# Fitting a minibinder to a cysteine hydrolase

Target, a cysteine hydrolase: MSNPAALLLVDVQVGLDELDYYGGHRNNPDAEANMAKLLSYWRTREFPIIHVKHNSTNPDSPLAPGKPGNSIKSVVQPEAGEPVIEKNVNSAFIGTDLADRLQAMDINKLVIAGLTTEHCISSTVRMAANLGFKVVVVSDATAAFAKTNGNQLYDAQLVHDIELANLSGEFAEVKITEDLLR

Starting minibinder, 63 residues: SRKRYNGEITDELFDEFLRRLRANSAAYMNGEIDRDELYAHEDMVLEEFGYTWEEVVAFRIRR

In silico complex, binder last:
């Protein structure tokens, strides 16, 4: 008998709203509302919830400790009994006790949402899969930023879609929020 | 299953609904019931109160 899937909310922090810092444009304007729906569902069922918070080592980052942007967004404010794991690299598993916590709780399934699709979500999903977890990534509860490589601009939606295509099947099942609210 | 309520959501009825769900979740986490039993109990409680998961989720967010 295994426990229910844990909800992992990654880097849902005020500083991610600094669009000029992150490339100017983000897709999925409703992603946080969908994160709140997932959180409400998990809380109602009292299934395991873990929050992940990024503490940037770059003092200019909006996510550096002590910056107003470092705070978790109020729409997904952690409650008592919901661990908050702090990291300083893209994967939530590196330099943290996340894997140990999940093992202690006998959890082998994760539902992952948060920011950003192409960075911390991607890294965390890929590592969770390599560690043997069954992973669902929630496509309308994550978001990406536009990227530039040389002179080429890739819009946020394209970045998001391509990264989810890369994750799909190999590392995770891709679902939307509505699919999880049975 | 039996219906005991008429789909009304008030703070008092929602708190009772949560108490009913919490007992099922605790039993599952303690190994007293399996996953199929957990889901069957959740469906029964939802039907008894006349709630959908969409309604429950929305109400909890507003509280």

The site centres on a target helix that includes A36 through R45, followed by loop residues E46 and F47. Around it lie the target's N-terminal M1 to P4, loop residue E79, strand residue K109, and C-terminal L181 and R182. Every structure and binding effect here is computed rather than measured.

## Binder helices 3 and 1

Say whether R60V, in binder helix 3, raises binding.

It doesn't; it lowers predicted binding. A long, positive side chain becomes a short, nonpolar one. Neither the start nor the mutant can be placed reliably on the target, so contacts cannot explain the drop.

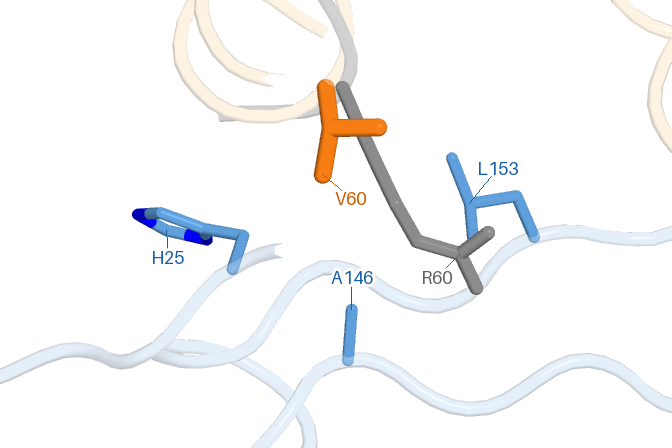
R60V near target H25, A146 and L153, with the old binder laid onto the new pose, the old side chain gray, the new one orange and target residues blue. Only one of the repeated predictions is pictured each time, with dashes for its possible hydrogen bonds; the description keeps to bonds found in a majority of the models.

If I introduce Y28R in helix 1, does binding go down?

Yes, it is predicted to drop. An aromatic ring gives way to a flexible, charged chain, but the docking is uncertain before and after, leaving the cause open.

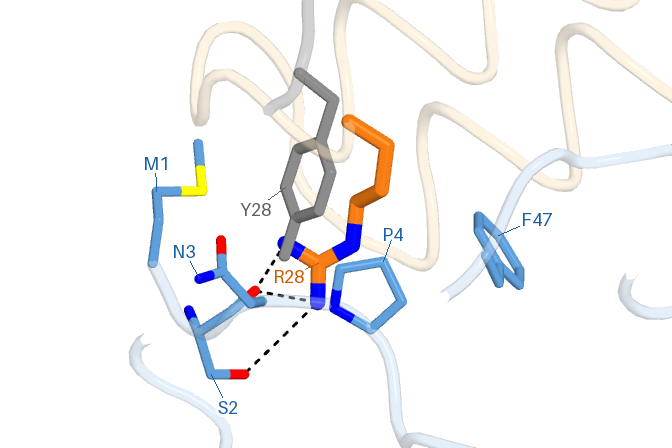
Y28R with target M1, S2, N3, P4 and F47.

Predict the effect of V56N, in helix 3, on complex formation.

Complex formation is predicted to be disfavoured, and the start remains the best design so far. There are again no dependable contacts to compare. Asparagine is polar and a poor helix former, so it may unsettle the binder itself.

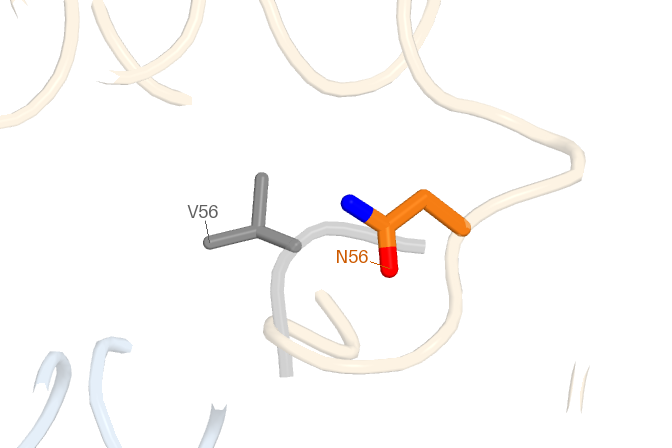
V56N, with the old binder laid onto the new pose and no target residue close enough to draw.

Tell me whether the helix 3 mutant A58E gains or loses affinity.

It gains a great deal of predicted affinity and becomes the best design so far. The binder now takes up a defined position, with its E58 forming a salt bridge to target K37. Alanine offers no charge, so the new pairing plausibly helps orient the helix.

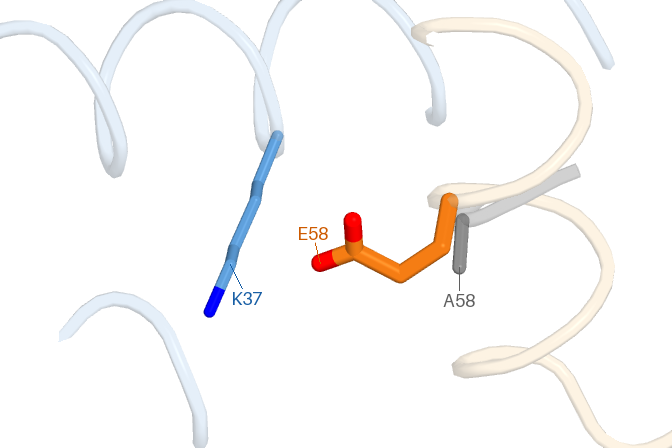
A58E with target K37.

Sort V56H, added to A58E, into one of three bins: stronger binder, weaker binder, or no change.

Weaker binder, by a wide predicted margin. Binder V56 only grazes target S40 and T44, yet with histidine the complex loses its defined arrangement. Since asparagine also fares worse here, the position may need a compact, nonpolar side chain to support local packing.

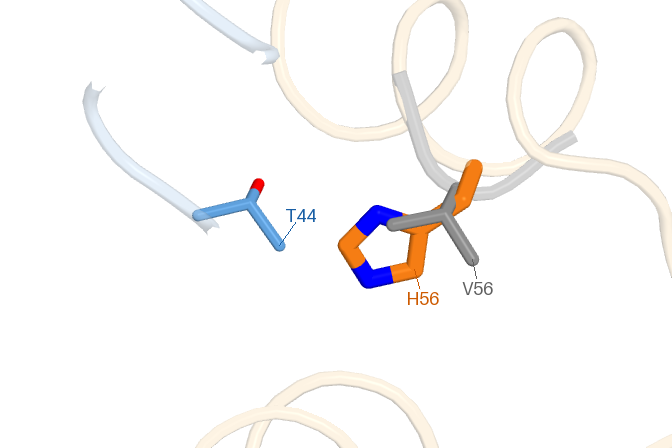
V56H with target T44.

## The binder's loops

Say whether I33L raises binding.

It doesn't; predicted binding is about flat. Binder I33 brushes target M1, while leucine makes no lasting contact. That marginal touch appears to matter little, and the change is not carried forward.

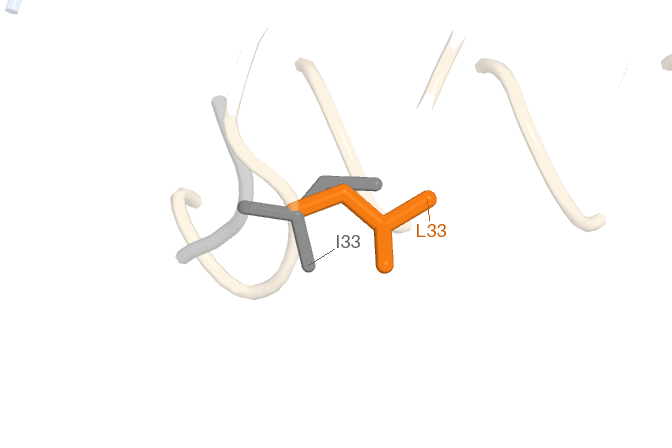
I33L, with no target residue near enough to show.

If I introduce Y5E, does binding go down?

No, it holds roughly steady in the prediction. Neither tyrosine nor glutamate at this loop position engages the target consistently. Elsewhere, binder R60 comes to rest against target T44 without evident benefit, so the best design so far still carries A58E alone.

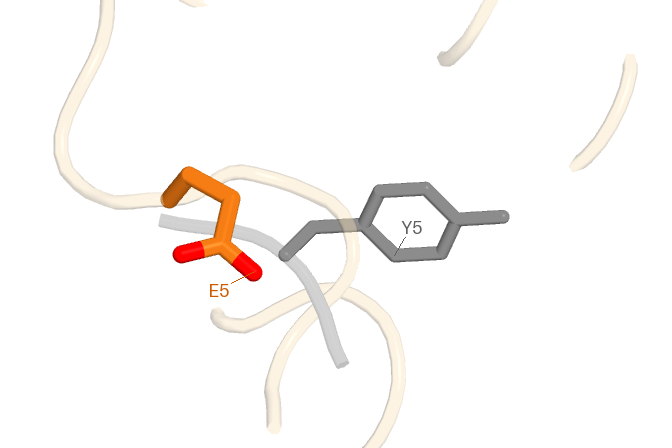
Y5E, with the old binder laid onto the new pose and no target residue within drawing range.

## Along the target helix

Predict the effect of V57I, in helix 3, on complex formation.

The complex is predicted to be less favoured. Binder V57 nestles against target K37, S40 and Y41, and its backbone hydrogen-bonds to S40. Isoleucine keeps K37 and reaches target L181, but gives up the other packing and the hydrogen bond. Its extra carbon may prevent the helices from sitting as closely.

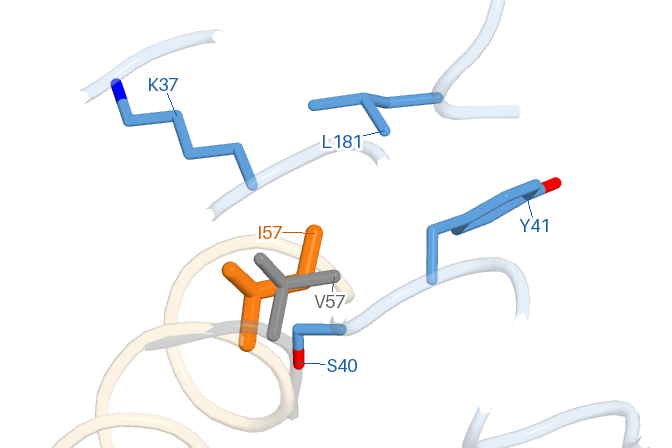
V57I with target K37, S40, Y41 and L181.

Tell me whether the helix 1 mutant L21I gains or loses affinity.

It gains substantially in computed affinity. Leucine scarcely reaches target T44, whereas isoleucine presses against T44 and R45. Binder S25 also settles onto target F47, and binder Y28 onto target S2 and N3. Moving the side chain's branch nearer the backbone seems to seat more of helix 1 against the site. A58E+L21I is now the best design so far.

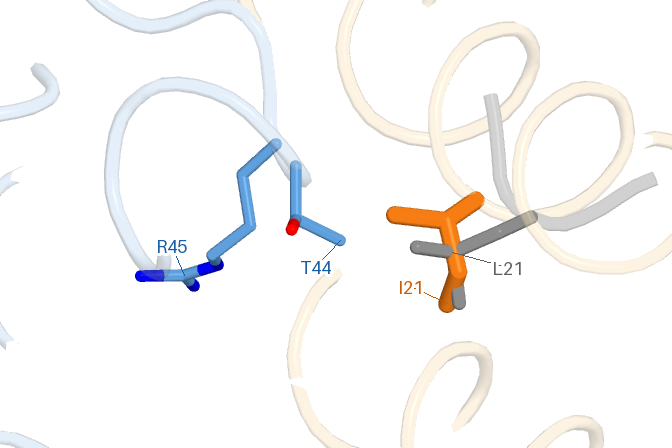
L21I with target T44 and R45.

Sort V57E, in helix 3, as a stronger binder, a weaker binder, or no change.

It is predicted to be a much weaker binder. Valine's fit against target K37, S40 and Y41 gives way to an uncertain docking. Even with a lysine nearby, burying a carboxylate is probably costly. Together with V57I, this suggests a snug spot suited to a small, nonpolar residue.

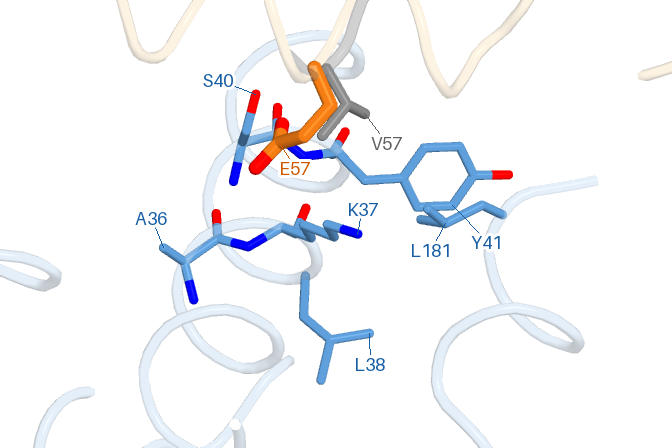
V57E laid onto the earlier design's pose, with target A36, K37, L38, S40, Y41 and L181.

Say whether E42L, in helix 2, raises binding.

It doesn't; it sharply lowers predicted binding. Binder E42 forms a salt bridge with target R45, and the leucine mutant has no reliable placement. Leucine cannot balance the arginine's charge, which may matter especially where other binder side chains close around it.

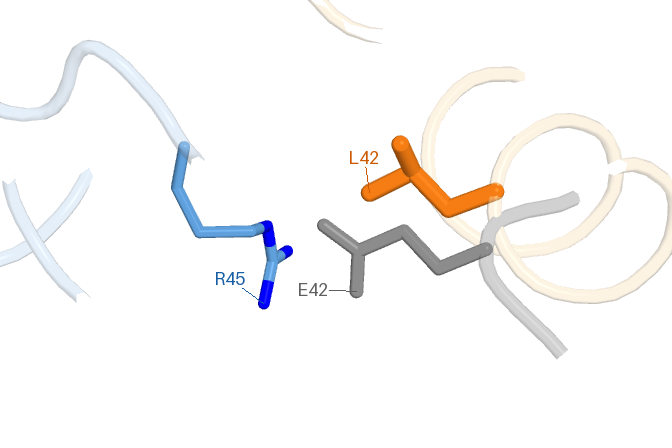
E42L with target R45.

If I introduce L18R in helix 1, does binding go down?

Yes, modelled binding drops steeply. Binder L18 lies against target T44, but with arginine no convincing complex emerges. Threonine's methyl group suits a nonpolar neighbour, and a positive charge may also be unwelcome near target R43.

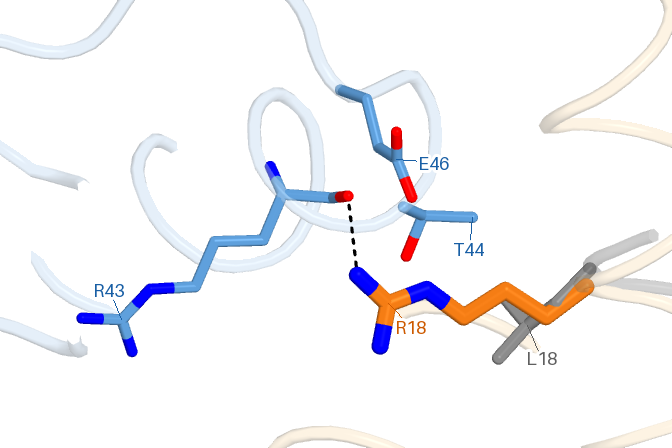
L18R with target R43, T44 and E46.

## The flanks of the site

Predict the effect of L38F, in binder helix 2, on complex formation.

Complex formation is predicted to be strongly disfavoured. Leucine rests on target F47, and phenylalanine reaches both F47 and R45. Elsewhere, however, binder S25, Y28 and Y39 lose their packing against target F47, N3 and R182, respectively. The larger ring probably wedges the surfaces apart, costing more than its added contact supplies.

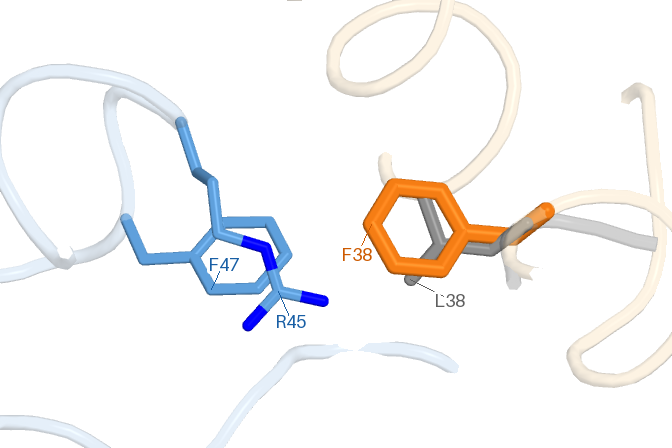
Binder change L38F with target R45 and F47.

Tell me whether the helix 3 mutant R60L gains or loses affinity.

It loses heavily in predicted affinity. Binder R60 forms a salt bridge with target E79 and lies against target R43, despite their like charges. With leucine, the binder's position becomes uncertain. Valine also does worse here, suggesting that arginine's reach and charge matter, although that earlier comparison has no reliable contacts to confirm it.

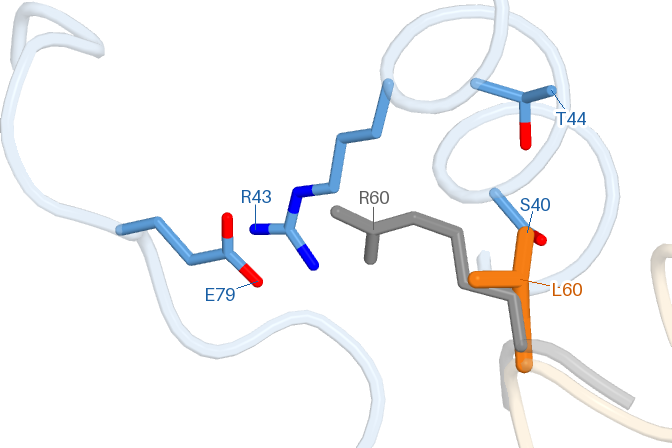
R60L laid onto the earlier design's pose, with target S40, R43, T44 and E79.

Sort R35E, in helix 2, into stronger binder, weaker binder, or no change.

Stronger binder, by prediction, and the change is kept. Arginine lightly touches target M1, while glutamate just reaches target K109. Binder W53 also gains a hydrogen bond to the backbone of target R182. A negative charge may be more comfortable near the lysine, though no salt bridge appears and the benefit could be indirect.

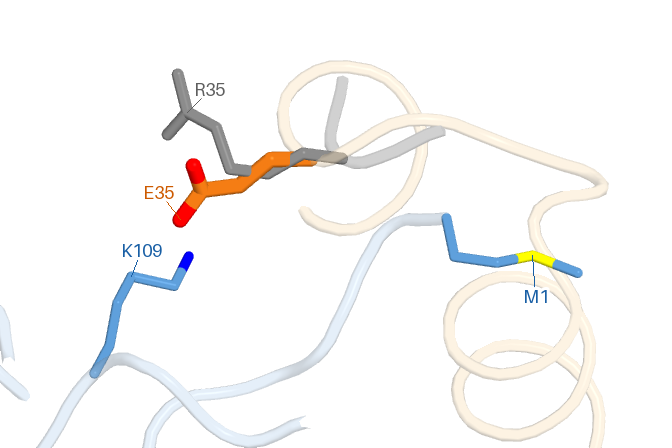
R35E with target M1 and K109.

## The whole interface

The best design overall is L21I+R35E+A58E, which has a confidently modelled interface and is predicted to bind far better than the start.

Its sequence: SRKRYNGEITDELFDEFLRRIRANSAAYMNGEIDEDELYAHEDMVLEEFGYTWEEVVEFRIRR

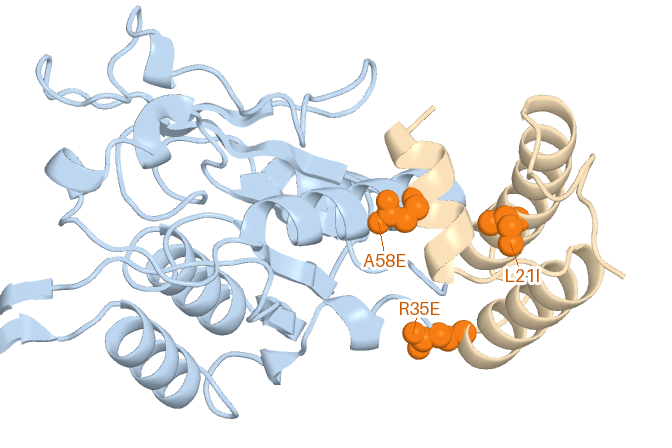
The final complex, with the target pale blue, the binder pale orange and the side chains of L21I+R35E+A58E as orange spheres.

The predictions favour closely fitted, largely nonpolar side chains along the target helix. Binder L18 and I21 cover target T44, with I21 extending to R45. Binder V57 and I61 sit against target K37 and S40, and the broad ring of binder W53 spans target Y41, T44, R45, L181 and R182, the last also met by binder Y39. Binder S25, Y28, M29 and L38 surround target F47, with Y28 and M29 reaching the target's N-terminal segment.

Around this packing, they favour complementary charges: binder E42 with target R45, binder R60 with target E79, binder R22 with target E46, and an acid at binder position 35 near target K109. Target K37 appears to want an acidic partner on helix 3. Binder E58 fills that role when first introduced, but binder E54 holds the salt bridge in the final model. Roles at unvaried positions, such as binder 22, 53 and 54, rest on modelled contacts alone.

The predictions argue against charge at binder positions 18 and 57, extra bulk at 38 and 57, polar replacements at 56, arginine at 28, and nonpolar replacements for the salt-bridging residues at 42 and 60. Shape matters even among similar side chains: they favour isoleucine over leucine at 21, but valine over isoleucine at 57.